The target is the pyruvoyl-dependent arginine decarboxylase AaxB from unclassified Candidatus Saccharibacteria.

Target sequence: MKIQVATAVEKGTTQLGAFDAALNATGVADRNLIRLSSVIPPKTTVECVDGPIQNVVGGWGDRLYVVYAEQRTSTHNEEAWAGIGWVQDSTDGKGLFVEHEGNSEAQVRQDIKNSLRDLMKTRGVDFGEIHMTVVGGVCKDKPICAFAVAVYQASDWENNATVLKDEA

Starting minibinder: MRKRWEFREGNLRVTGELEEEEDGLDLVMRYFRNGEAKKSLEVVVKSEEEAREAVERFIERALRRVRRQ

Co-folded model of the target and the binder:
């Protein structure tokens, strides 16, 4: 399976508007986002993309299984940062995502590292080096949203138990 | 640090820093606009050539963002 990671920082008239703009910039607007608990299945490639995600089936209102981070601010000169980090086993590609957000790039990067180390420690594993992508900006005249999303797959609402079971 | 790249065009600056780690080569790429950090990407790569290709792609994407404004 292929997981795409997309990022954006966008502005809006409201914080919600900025968030929606970020969803559009990453290509996940118009879907219902279902947050996963951040586990990467075996035989998975993680790829960072620039701009909207590509080749994800489904349409308006369909379910989209994701891990994401988002931070909004409308306070002048306040920063918003969002990031996703991950580790994968070098042989079979199973792994873990973590997502963090906040008002400082340095803090988001450190939180990602700390959380991944904790998750690996709890499982008694060492999946190797940490990968991450972190995006952010400074609020000036308009609310902003920093957004990072890892996209697994889509499913429609005619949801048969077989479809979810076969893919989980 | 094993190798460093830097690219500048107008208000855009992109850096790549490659460091040898126990399980591979660690590449950190950063994108700055008007002197402000905007994005970082950290990945493990298998070779210096793979790192160079990743940096070039990161630069291309950064340029597309700037030119869309």
């Amino acid at each position: 399976m292929k997981i795409q990671v997309a990022t954006a920082v966008e502005k809006g008239t409201t914080q919600l508007g900025a968030f929606d703009a970020a969803l559009n910039a990453t290509g996940v607007a118009d879907r219902n986002l279902i947050r996963l608990s951040s586990v990467i299945p075996p035989k998975t490639t993680v790829e960072c993309v620039d701009g909207p995600i590509q080749n994800v089936v489904g349409g308006w209102g369909d379910r989209l299984y994701v891990v994401y981070a988002e931070q909004r601010t409308s306070t002048h000169n306040e920063e918003a940062w969002a990031g996703i980090g991950w580790v994968q086993d070098s042989t079979d590609g199973k792994g873990l995502f973590v997502e963090h957000e906040g008002n400082s790039e340095a803090q988001v990067r450190q939180d990602i590292k700390n959380s991944l180390r904790d998750l690996m420690k709890t499982r008694g594993v060492d999946f190797g080096e940490i990968h991450m992508t972190v995006v952010g900006g400074v609020c000036k005249d308009k609310p902003i949203c920093a957004f990072a999303v890892a996209v697994y797959q889509a499913s429609d609402w005619e949801n048969n138990a077989t479809v979810l079971k076969d893919e989980a | 640090m094993r190798k460093r790249w830097e690219f500048r065009e107008g208000n855009l600056r992109v850096t790549g820093e490659l460091e040898e780690e126990e399980d591979g080569l660690d590449l950190v790429m950063r994108y700055f606009r008007n002197g402000e950090a905007k994005k970082s990407l950290e990945v493990v790569v298998k070779s210096e050539e793979e790192a160079r290709e990743a940096v070039e792609r990161f630069i291309e994407r950064a340029l597309r963002r700037v030119r869309r404004q």

All structures and binding changes described here come from a model's assessment of each variant's interface and are computed, not measured.

The first variant combines Ser40Arg and Leu41Arg in the binder's fourth strand. Neither original residue has assignable contacts, because the starting design, our initial template, cannot be placed reliably on the target. The predicted effect is negative, and the placement stays too uncertain to suggest why.

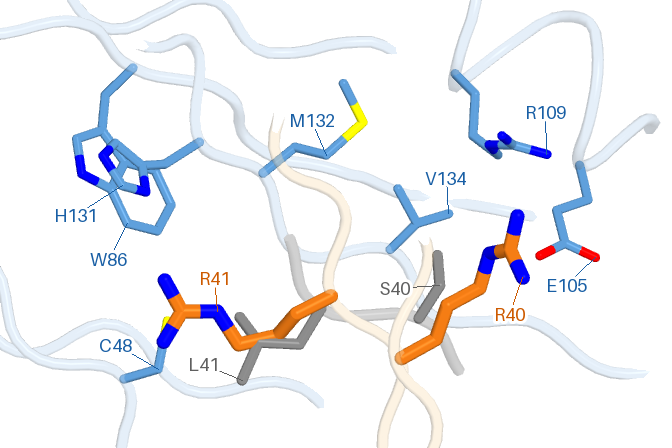
Ser40Arg and Leu41Arg near target Glu105, Arg109 and Val134, with old side chains gray, new ones orange and target residues blue. Dashes in these pictures mark polar contacts in a single prediction; the discussion ignores those that don't recur across predictions.

Ser40Tyr and Val43Gln alter the same strand, again at positions without defined partners. Predicted affinity decreases. No convincing binding mode emerges, and the two changes cannot be judged separately.

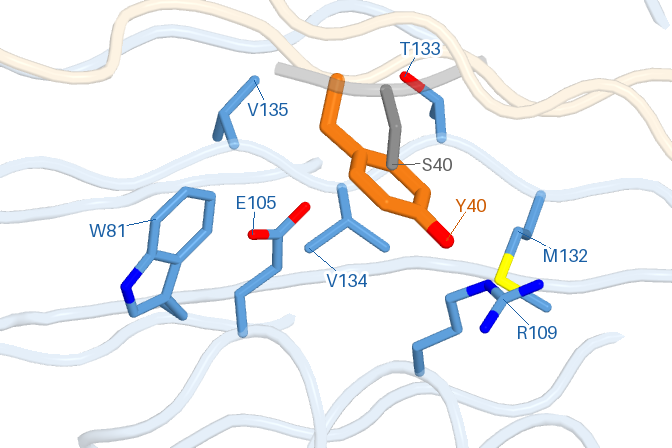
Ser40Tyr with target Trp81, Glu105, Arg109 and Val134.

Ser40Gln alone replaces the unplaced serine with a longer polar side chain. It is predicted to be deleterious, and the binder still has no settled position.

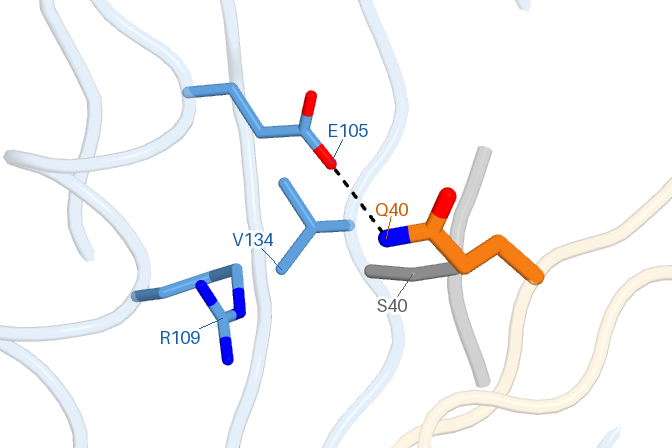
Ser40Gln beside target Glu105, Arg109 and Val134.

Glu42Asp shortens a fourth-strand acid whose partners are likewise undefined. The result is a predicted loss, with no reliable contacts to explain it.

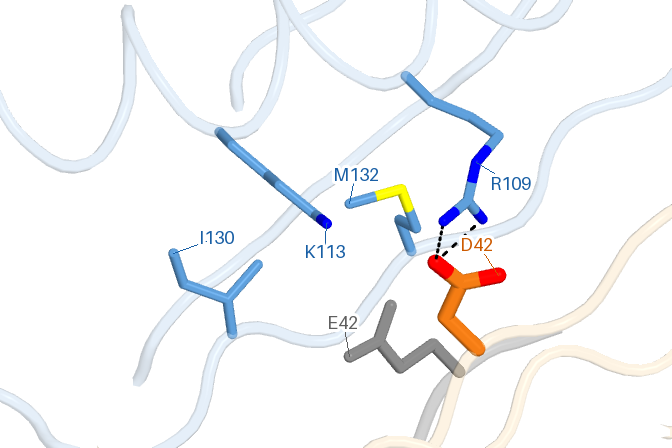
Glu42Asp near target Arg109, Lys113 and Met132.

Ser40Val exchanges the serine for a small, branched hydrophobic residue. The change is predicted to be neutral and is not kept. The binder does, however, take up a defined position, with Val40 against target Glu105 and its backbone hydrogen-bonded to that of target Val134. Valine's preference for strands may encourage this pairing.

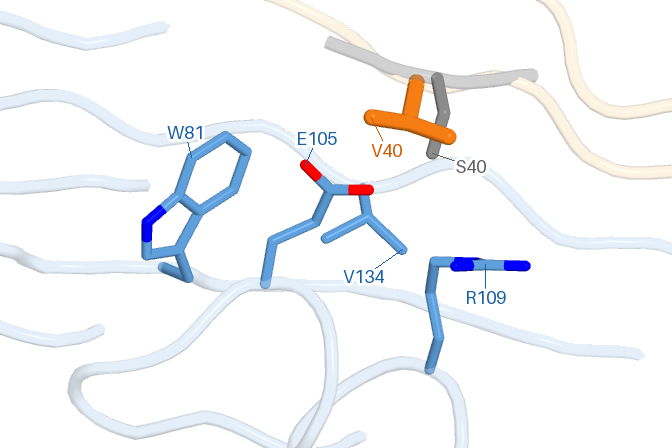
Ser40Val with target Trp81, Glu105, Arg109 and Val134.

Arg30Gln and Lys39Ser remove positive charges from the third and fourth strands, where the template has no established contacts. Together they bring a predicted loss and leave the docking unresolved.

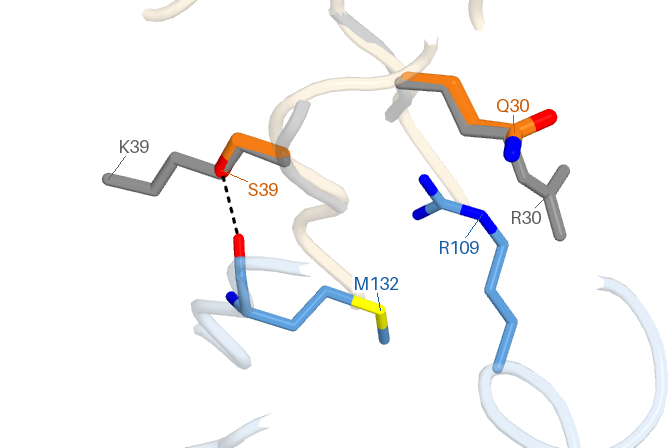
Arg30Gln and Lys39Ser near target Arg109 and Met132, with the old binder superimposed on the new pose.

Arg61Lys swaps one basic residue for another in the binder's helix, also without known partners. Predicted binding is essentially unchanged and the placement remains uncertain, so the starting design stays as the template.

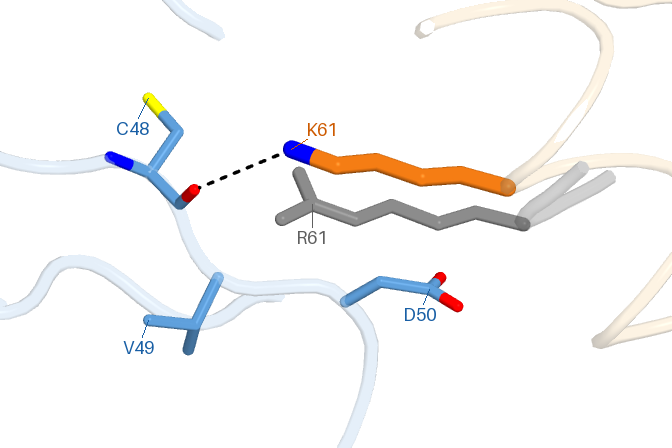
Arg61Lys beside target Cys48, Val49 and Asp50.

Leu41Glu and Val44Gln make two hydrophobic fourth-strand residues polar, neither having defined contacts beforehand. Predicted affinity increases, and this variant becomes the template. The binder now docks along a target strand, with Glu41 against target Thr133, while Gln44 rests on target Glu129 and hydrogen-bonds to the backbone of Ile130. These contacts may help fix the strand's register, though neither change can be credited alone.

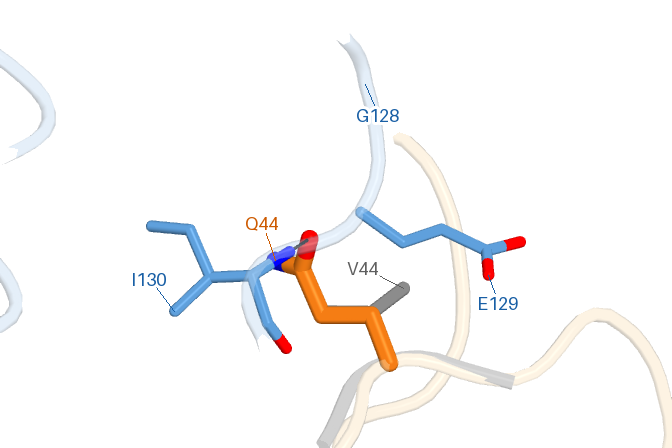
Val44Gln near target Gly128, Glu129 and Ile130, with the old binder superimposed on the new pose.

Lys39Val replaces a fourth-strand lysine that hydrogen-bonds to target Thr7 and lies against Val135. The predicted effect is negligible, and lysine stays. Valine only grazes target Thr133, Val134 and Val135, suggesting that the lysine's contacts add little in this template.

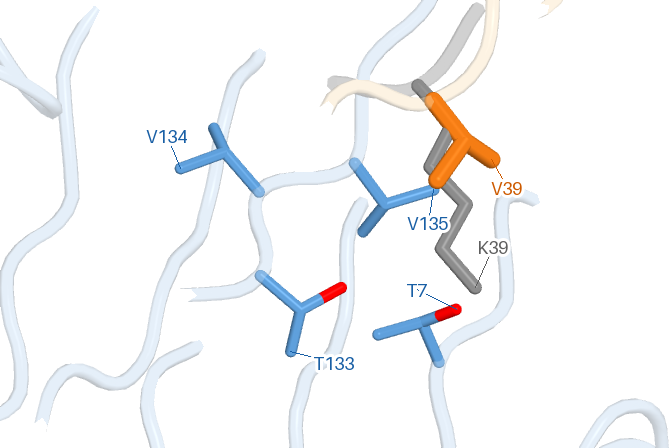
Lys39Val with target Thr7, Thr133, Val134 and Val135.

Ser40Leu changes a serine that now hydrogen-bonds to target Glu105 and pairs with the backbone of Val134. It gives a predicted gain and is carried forward. Leucine keeps the pairing, adds a backbone hydrogen bond to target Thr133, and nestles among Glu105, Arg109 and Val134. It probably bridges the target's helix and strand better than the shorter valine or polar glutamine, although those were tried in a different template. Elsewhere, binder Glu21 and Asp26 gain salt bridges to target Lys113, and binder Lys39 to target Asp50. Binder Val28, Ala37 and Arg64 lose their respective contacts with target Arg109, Trp81 and Asp50, so the effect may extend beyond local packing.

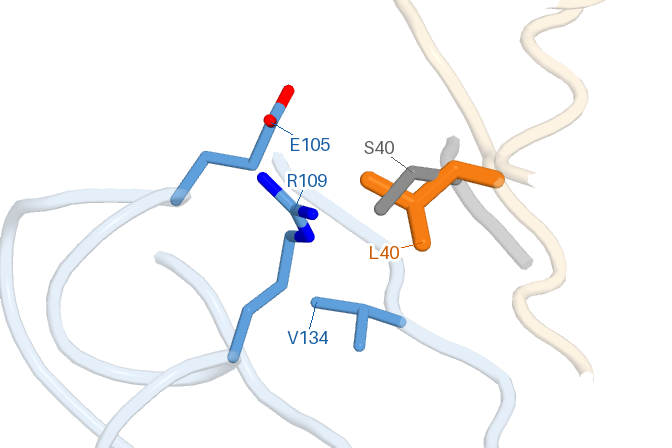
Ser40Leu among target Glu105, Arg109 and Val134.

Ala37Leu and Glu42Lys come together in the fourth strand. Ala37 just brushes target Gly136, whereas Glu42 forms salt bridges with target Arg109 and Lys113 and meets Met132 through both packing and backbone pairing. The predicted loss is large, and the binder can no longer be placed reliably. Repulsion between Lys42 and the basic target helix is plausible, but this pair does not isolate it.

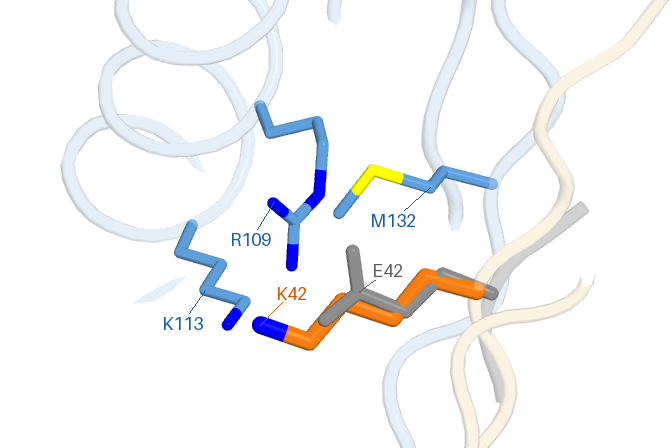
Glu42Lys near target Arg109, Lys113 and Met132, with the variant overlaid on the template's pose.

Glu41Thr removes an acid that lies against target Cys48 and Thr133, close to the like-charged Asp50. The predicted effect is negative. Threonine scarcely reaches target Met132 and Thr133. Binder Asp26 and Lys39 also lose their salt bridges to target Lys113 and Asp50, and binder Gln44 its backbone pairing with target Ile130. Glutamate's reach may help seat the binder enough to outweigh the nearby charge.

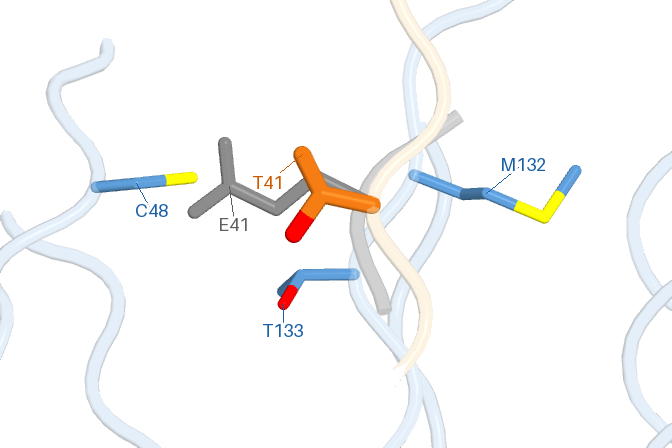
Glu41Thr with target Cys48, Met132 and Thr133.

Arg65Tyr, in the binder's helix, replaces an arginine that hydrogen-bonds to the backbone of target Asp50. It is predicted to be beneficial and joins the template. Tyrosine preserves that bond and lies against target Asp50 and Gly51, probably because a flat ring fits well over a glycine-containing loop. Binder Arg61 also gains packing with target Cys48, while binder Lys38 loses its backbone pairing with target Gly136.

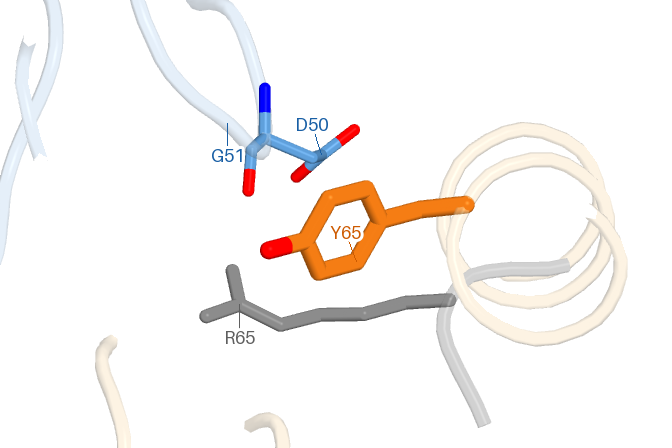
Arg65Tyr beside target Asp50 and Gly51.

Glu41Lys and Arg61Pro alter strand and helix together. Glu41 contacts target Cys48 and Thr133, while Arg61 lies against target Cys48 and Asp50, hydrogen-bonding to the former's backbone and forming a salt bridge with the latter. Predicted affinity decreases sharply. Lys41 still touches Cys48, but Pro61 hardly reaches Asp50. Binder Tyr65 loses its packing on that loop, as does binder Gln44 on target Ile130. Proline may distort the helix as well as removing the salt bridge, though the charge reversal could also contribute.

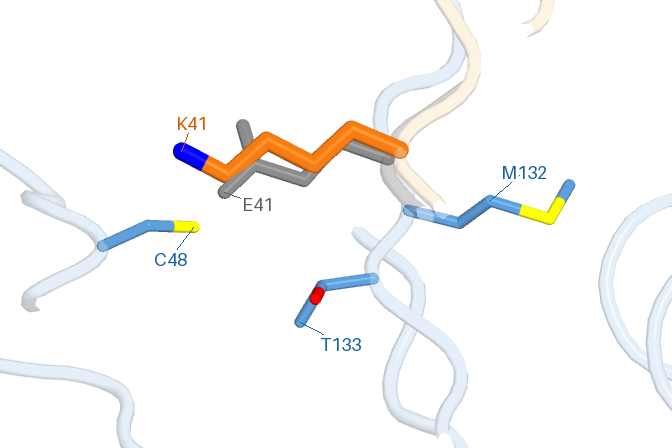
Glu41Lys with target Cys48, Met132 and Thr133.

Gln44Thr shortens a residue that leans on target Glu129 and Ile130 and hydrogen-bonds to the Ile130 backbone. Predicted affinity holds steady, and glutamine is retained. Threonine gives up the packing but keeps the hydrogen bonds, which may therefore matter more here.

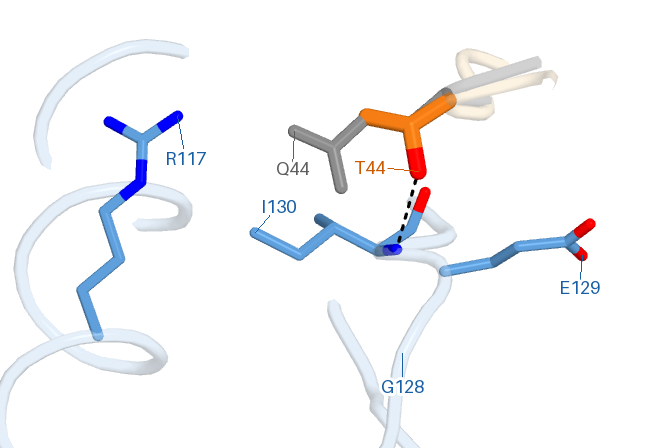
Gln44Thr near target Arg117, Glu129 and Ile130.

Glu42Lys, now alone, reverses the charge that pairs with target Arg109 and Lys113. It is predicted to be strongly deleterious, and the defined binding mode disappears. This change is thus sufficient to disrupt the modelled interface, most likely by forcing positive charges together.

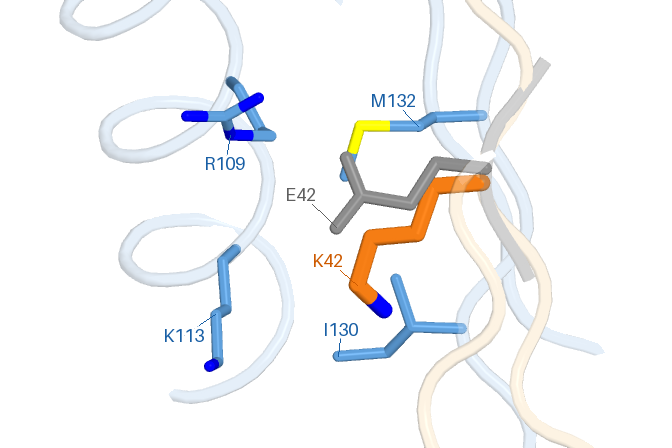
Glu42Lys with target Arg109, Lys113, Ile130 and Met132.

Glu42Gln neutralizes the same salt-bridging residue while preserving its shape. This is predicted to be neutral, and glutamate stays. Glutamine hydrogen-bonds to target Arg109 and maintains the packing and backbone pairing with Met132. A compatible polar group of this length appears sufficient even without a negative charge.

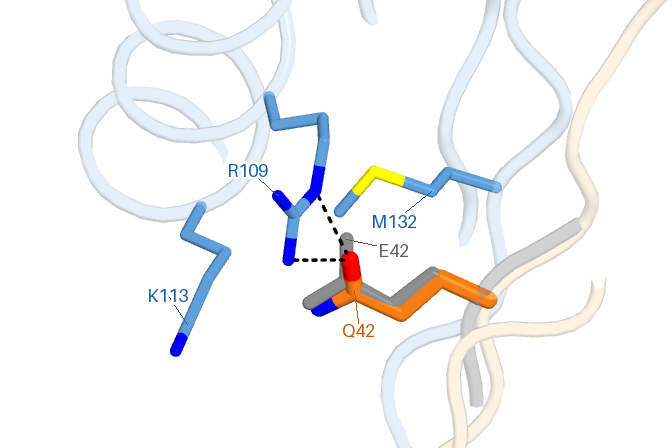
Glu42Gln beside target Arg109, Lys113 and Met132.

Ala37Phe enlarges the fourth-strand alanine that makes only glancing contact with target Gly136. The predicted effect is positive, and the template takes on the change. Phenylalanine reaches target Trp81, and this aromatic packing probably outweighs the loss of binder Arg61's hydrogen bond to the backbone of target Cys48.

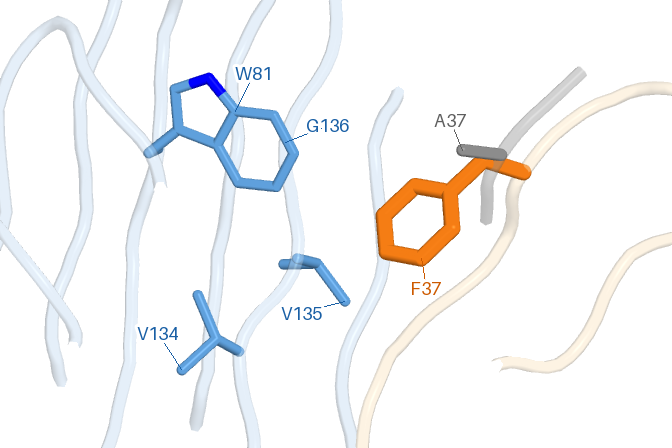
Ala37Phe with target Trp81, Val134, Val135 and Gly136.

Ala62Val adds bulk to a binder helix residue at the very edge of contact with target Asp50. There is no clear predicted gain or loss, so alanine remains. Valine makes equally little contact, suggesting that its extra bulk finds nothing to engage. Binder Glu21 and Asp26 lose salt bridges to target Lys113 and Arg109, respectively, at little apparent cost.

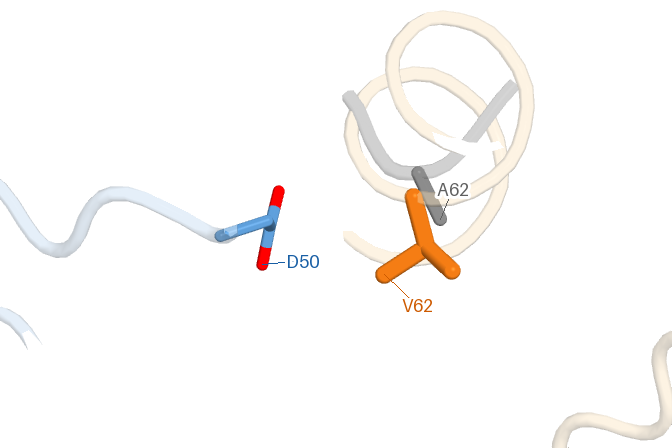
Ala62Val near target Asp50.

The best design is the template carrying Ala37Phe, Ser40Leu, Leu41Glu, Val44Gln and Arg65Tyr. It has a confidently modelled interface and a large predicted gain over the start.

Final sequence: MRKRWEFREGNLRVTGELEEEEDGLDLVMRYFRNGEFKKLEEVQVKSEEEAREAVERFIERALRYVRRQ

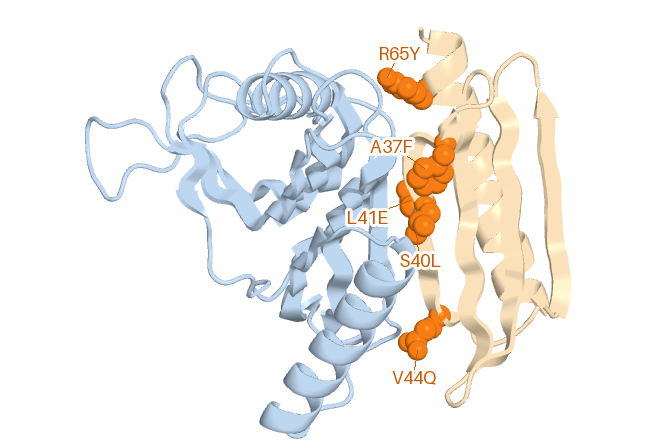
The final complex, with the target pale blue, the binder pale orange and side chains that differ from the start as orange spheres.

The predictions favor a binder whose fourth strand extends the target's sheet, pairing the backbones of binder positions 40, 42 and 44 with target Val134, Met132 and Ile130. Along that strand they favor phenylalanine at 37 to reach target Trp81, leucine at 40 to pack between the target's helix and strand, and glutamate at 41 against target Cys48 and Thr133. Position 42 accepts glutamate or glutamine, and position 44 a hydrogen-bonding glutamine or threonine.

On one flank, binder Glu21, Asp23 and Asp26 complement the basic patch of target Arg109, Lys113 and Arg117, while binder Arg30 pairs with target Glu105. On the other, binder Lys39 and Arg61 meet target Asp50, and tyrosine at binder position 65 covers the loop at target Asp50 and Gly51. The clearest thing to avoid is lysine's positive charge at 42. The predictions also disfavor shortening Glu41 to threonine and combining lysine at 41 with proline at 61.